# Side-chain preferences of an antibody Fv against an MmcQ/YjbR family protein

The surface covered by the binder spanned a helix, neighbouring strands and two loops of an MmcQ/YjbR family DNA-binding protein from Bacteroidota, and mixed charged with hydrophobic side chains. All structures and changes in binding described here were computed, and none was measured.

Target sequence: MTLEDLRQTCISLPHVTEDVKYGTDLCFSIGNKIFCGTRIEGPFRTGIKCEESDFAHLVEREGIVPMPRLSKTFWIRIEKANSLTPAEWKNYLRKSYALVLSTLPLKVRQSLK

Starting antibody Fv: VH: QITLKESGPTLVKPTQTLTLTCTFSGFPLSTSYTIVSWIRQPPGKALEWLASILYIDLKKNNPSLKSRLTVTKDTSKNQVVLTMTNMDPVDTATYYCARFGLLGGEYYVIAVWGQGTLVTVSS VL: DIQMTQSPSSLSTSVGDRVTITCRASQGIIDLLAWYQQKPGKAPKLLIYAASSLQSGVASRFSGSGSGTDFTFTISSLQPEDVATYFCQQDYEMPYTFGQGTKLEIK

Residues were numbered sequentially along each chain, without an antibody numbering scheme. Each design was built on the best one so far, termed the template, and compared with it.

## 1. Heavy D57N and light L32Q

Against the template, heavy D57N with light L32Q was predicted to give a far poorer binder. Light Leu32 had packed against target Tyr22, while heavy Asp57 had only grazed target Arg7. The variant could not be placed reliably. A polar glutamine may have suited the aromatic ring poorly, but the substitutions were not separated.

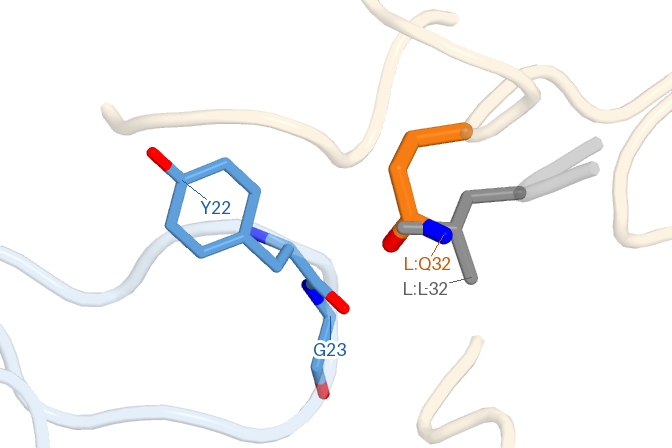
Light L32Q beside target Tyr22 and Gly23, with the old side chain gray, the new one orange and target residues blue. Each close-up shows one of several predicted models, with close polar atoms joined by dashes; a bond that most other predictions lack is treated as absent in the text.

## 2. Heavy I35M and light Y96I

Heavy I35M with light Y96I was expected to weaken binding. Heavy Ile35 had rested against target Val20, which light Tyr96 also brushed. No dependable pose emerged, so a poorer fit around this valine remained an inference.

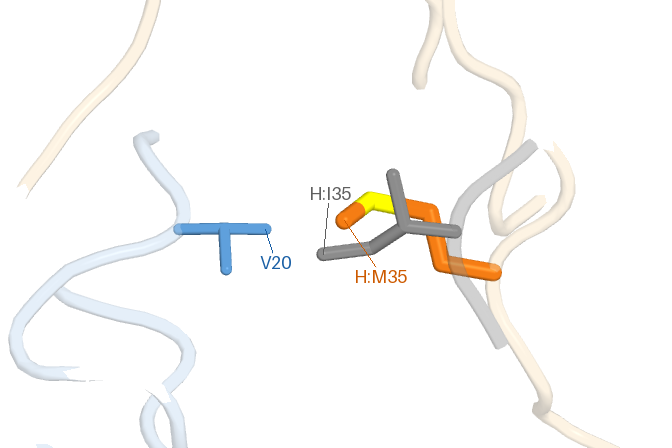
Heavy I35M near target Val20.

## 3. Heavy G105D

The computed binding outcome for heavy G105D was a loss. Heavy Gly105, in CDR-H3, had made only glancing contact with target Arg39. Aspartate can pair with arginine, but the variant had no reliable placement, and the contacts did not explain the loss.

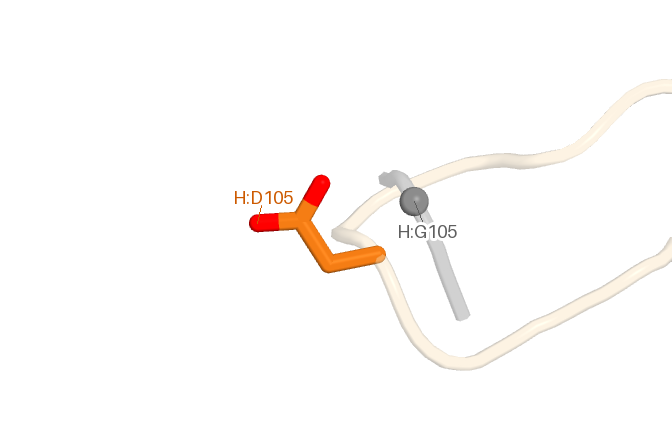
Heavy G105D, with no target residue near enough to be drawn.

## 4. Heavy G105Q and light M94F

Predicted affinity for heavy G105Q with light M94F was severely compromised. Light Met94 had lain against target Val20, and heavy Gly105 had skimmed target Arg39. The new pose was uncertain. A rigid ring may have fitted less well than flexible methionine, although either substitution could have been responsible.

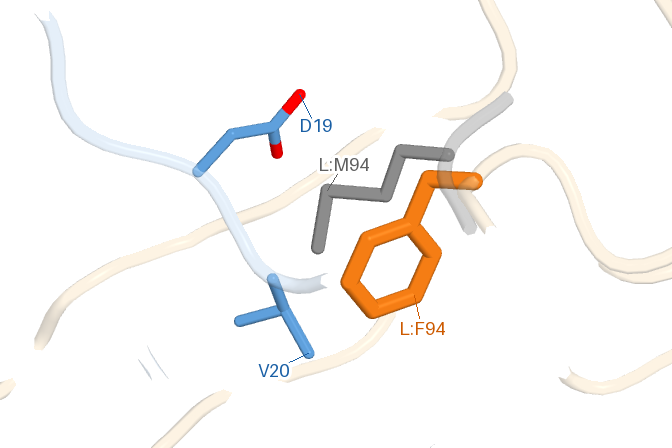
Light M94F beside target Asp19 and Val20.

## 5. Heavy Y55T and L58D

Within CDR-H2, heavy Y55T with L58D greatly decreased modelled affinity. Heavy Tyr55 had lightly touched target Leu3, and heavy Leu58 had packed against target Glu18. Repulsion between the new aspartate and that glutamate was a plausible cause, though no trustworthy pose was available to support it.

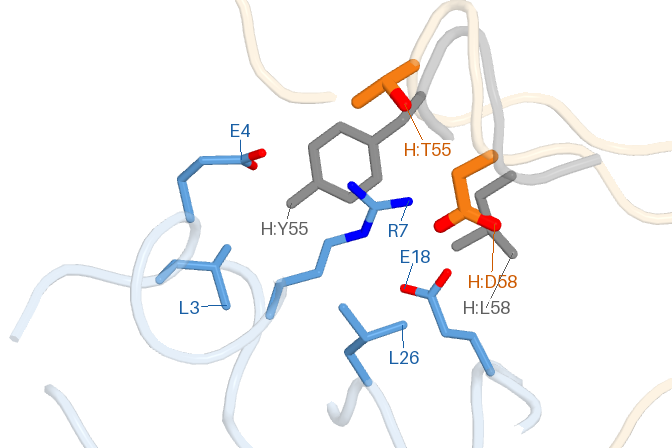
Heavy L58D and Y55T laid onto the template's pose, with target Leu3, Glu4, Arg7, Glu18 and Leu26.

## 6. Heavy Y33P

Heavy Y33P was predicted to leave binding about the same. In CDR-H1, the tyrosine had packed against target Leu3, whereas proline only brushed target Ile40 and Glu41. The ring therefore appeared dispensable, but the starting design remained the template.

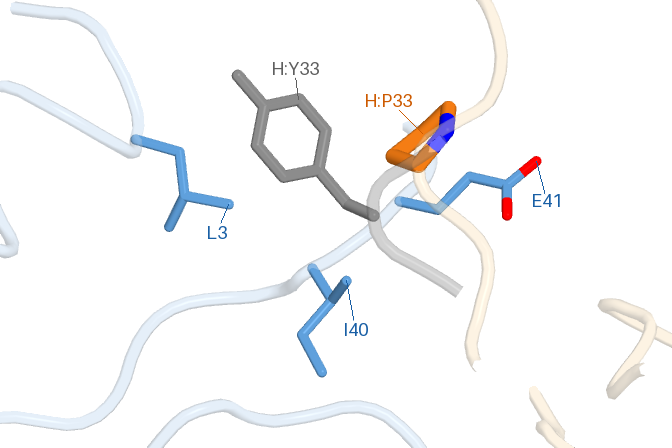
Heavy Y33P with target Leu3, Ile40 and Glu41.

## 7. Heavy F100N and light D91N

Heavy F100N with light D91N was expected to strengthen binding, and both were carried forward. Light Asp91 had scarcely reached target Gly23, whereas Asn91 formed a backbone-to-backbone hydrogen bond with it. Heavy position 100 had no stable target contact before or after. Removing a charge may have let CDR-L3 settle closer, although neither substitution was tested alone.

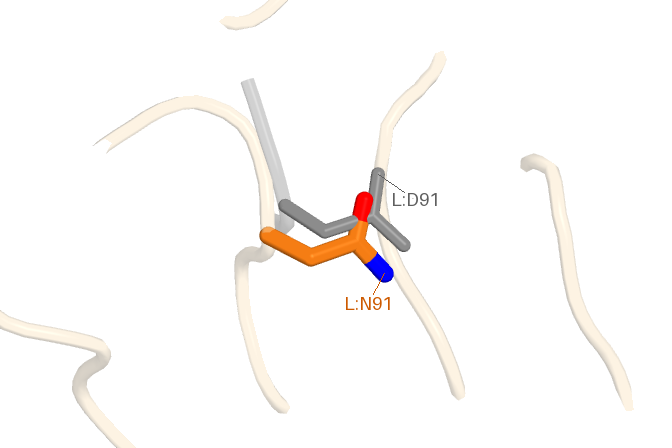
Light D91N, with no target residue near enough to be drawn.

## 8. Heavy D57R and L58N

Relative to the new template, the computed outcome for heavy D57R with L58N was a large loss. Heavy Asp57 had by then formed a salt bridge with target Arg7, and heavy Leu58 still lay against target Glu18. The variant yielded no credible pose. It probably set two positive charges together while also giving up nonpolar packing.

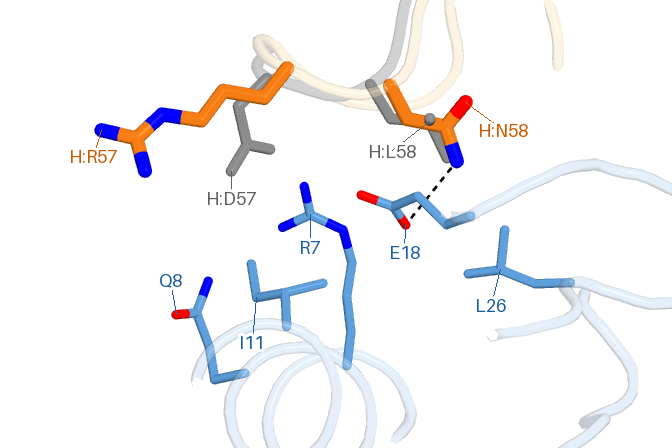
Heavy L58N and D57R with target Arg7, Gln8, Ile11, Glu18 and Leu26.

## 9. Heavy Y33P and L58F

Heavy Y33P with L58F increased predicted affinity, and this design became the template. Where heavy Leu58 had met only target Glu18, Phe58 also covered target Asp19, Val20 and Leu26. Heavy Pro33 gave up the tyrosine's packing against target Leu3 and Ile40. Heavy Ile56 gained contact with target Leu3 and Glu4, and heavy Asp57 a backbone hydrogen bond to Glu4, while heavy Lys60 lost its bond to the backbone of target Glu18.

Since Y33P alone had been neutral on an earlier template, the broad phenyl ring lying across the strands was the likelier source of the gain.

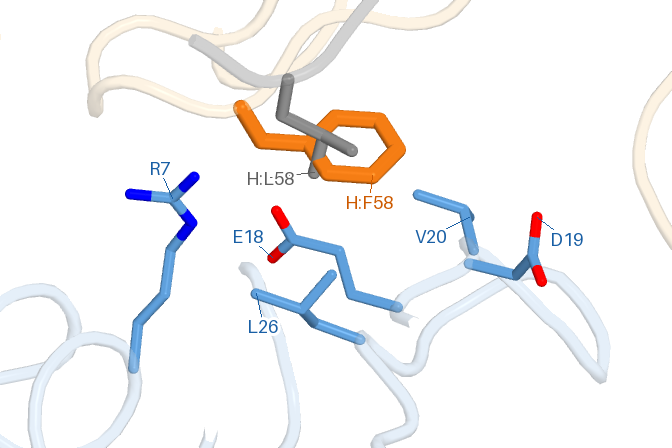
Heavy L58F with target Arg7, Glu18, Asp19, Val20 and Leu26.

## 10. Heavy F58Y and light Y96D

Heavy F58Y with light Y96D decreased modelled affinity. Heavy Tyr58 kept the ring's contacts and added target Arg7, while light Asp96 lost the tyrosine's faint contact with target Val20. Light Met94 gained a backbone-to-backbone hydrogen bond with Val20, and heavy Gly105 lost its backbone bond to target Arg39. A carboxylate near the hydrophobic valine may have been costly, but the added hydroxyl could not be excluded.

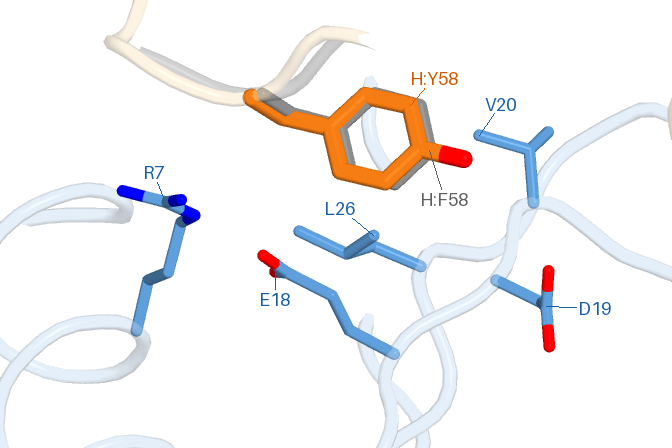
Heavy F58Y with target Arg7, Glu18, Asp19, Val20 and Leu26.

## 11. Heavy Y108A

Heavy Y108A was predicted to give a better binder and was adopted into the template. The tyrosine had packed against target Gly23, Thr24, Ile40 and Glu41 and hydrogen-bonded to Glu41, whereas alanine kept only the packing with Thr24 and Glu41. Heavy Asn100 now packed against and hydrogen-bonded to that glutamate. The backbone bond to target Arg39 passed from heavy Gly105 to heavy Glu106, and heavy Ile35 lost contact with target Val20. Removing the bulky ring apparently let CDR-H3 reseat against the target loop.

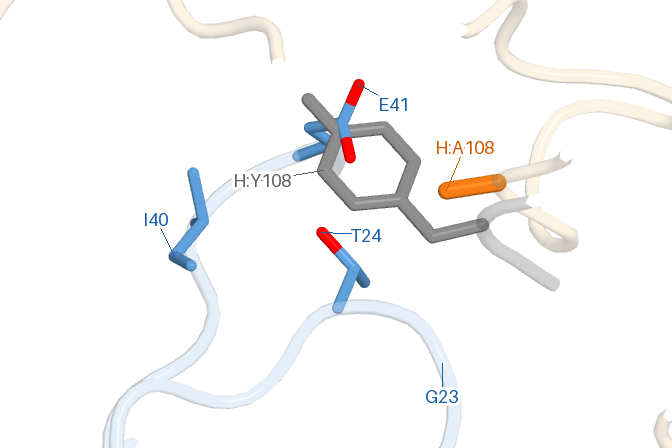
Heavy Y108A with target Gly23, Thr24, Ile40 and Glu41.

## 12. Light M94D

Light M94D was expected to weaken binding greatly. Methionine had packed against target Val20, and with aspartate no convincing complex was obtained. A short, charged side chain presumably could not replace that hydrophobic contact, particularly near acidic target Asp19.

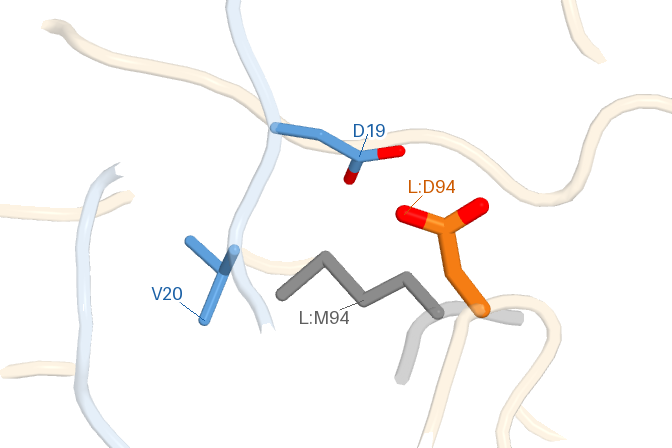
Light M94D laid onto the template's pose, with target Asp19 and Val20.

## 13. Heavy E106D

The computed outcome for heavy E106D was neither a clear gain nor a clear loss, and the template was retained. Aspartate kept the backbone hydrogen bond to target Arg39 and added a salt bridge with it. The cost of stripping water from both charges may have offset their attraction.

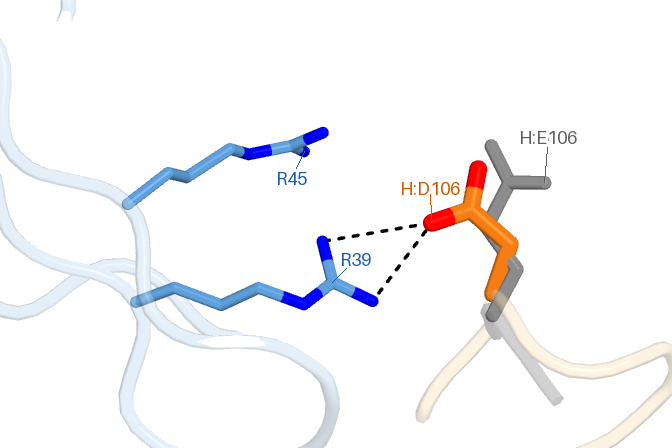
Heavy E106D with target Arg39 and Arg45.

## 14. Heavy D57N and G105D

Predicted affinity for heavy D57N with G105D was essentially unaltered, and neither was kept. Heavy Asn57 preserved backbone bonds to target Glu4 and Arg7, and replaced a like-charge approach to Glu4 with hydrogen bonding and packing. Heavy Asp105 made a backbone bond to target Arg39, where glycine had merely grazed Arg39 and Pro43, and heavy Ile35 reached target Ile40. The earlier penalty of G105D may have been balanced by D57N, or absent on this template.

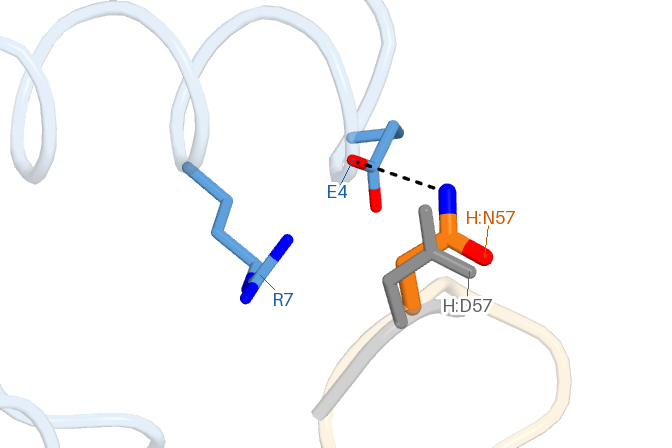
Heavy D57N with target Glu4 and Arg7.

## 15. Light Y92L

Within CDR-L3, light Y92L did not appreciably alter modelled affinity and was not adopted. Leucine preserved both the packing and the backbone-to-backbone hydrogen bond with target Tyr22, which light Ile30 now also contacted. An aromatic side chain thus seemed unnecessary here.

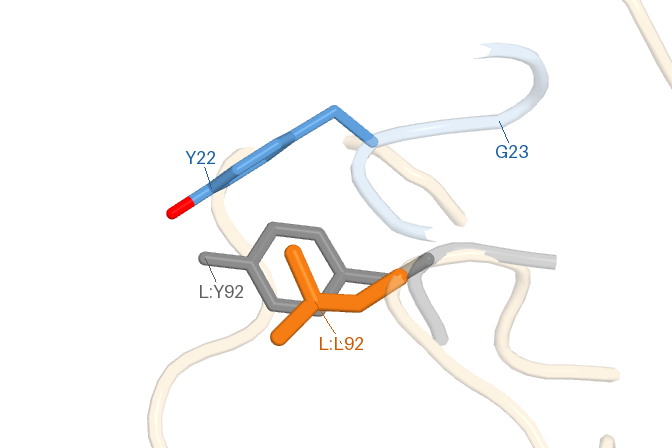
Light Y92L with target Tyr22 and Gly23.

## What the target asked of a binder

Design 11 was the best overall, carrying heavy Y33P, L58F, F100N and Y108A with light D91N. It was predicted to bind far better than the starting design, and its interface was modelled with moderate confidence.

Final sequence: VH: QITLKESGPTLVKPTQTLTLTCTFSGFPLSTSPTIVSWIRQPPGKALEWLASILYIDFKKNNPSLKSRLTVTKDTSKNQVVLTMTNMDPVDTATYYCARNGLLGGEYAVIAVWGQGTLVTVSS VL: DIQMTQSPSSLSTSVGDRVTITCRASQGIIDLLAWYQQKPGKAPKLLIYAASSLQSGVASRFSGSGSGTDFTFTISSLQPEDVATYFCQQNYEMPYTFGQGTKLEIK

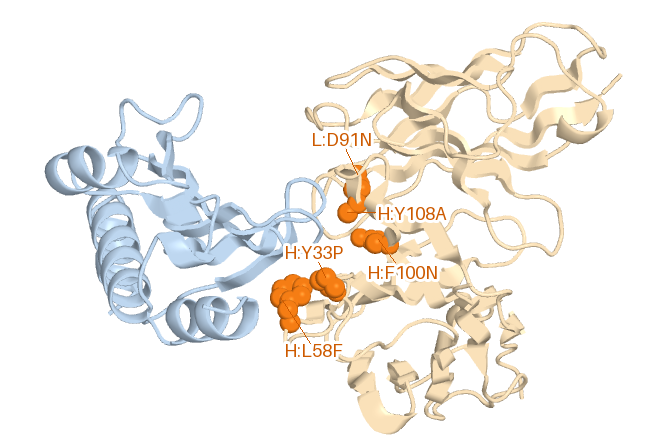
The whole final complex, with the target pale blue, the binder pale orange and side chains differing from the start as orange spheres.

The predictions favored nonpolar cover for the target's strands, with phenylalanine at heavy 58 over target Glu18 to Val20 and Leu26, and methionine at light 94 against Val20. Target Tyr22 was served by leucine at light 32 and either tyrosine or leucine at light 92, while the backbones of light 92 and Asn91 bonded to target Tyr22 and Gly23. Around target Glu41, the preferred arrangement was a small residue at heavy 108 with a hydrogen-bonding asparagine at heavy 100. Heavy 55 to 57 lined the target helix, and heavy Lys60 paired with target Asp19.

The predictions disfavored aspartate at light 94 most clearly. On the weaker evidence of paired substitutions, they also argued against small polar residues at heavy 58, arginine at heavy 57, glutamine at light 32, phenylalanine at light 94 and replacement of light Tyr96. Additional polar contacts with target Glu4 or Arg39 brought no evident gain in predicted binding.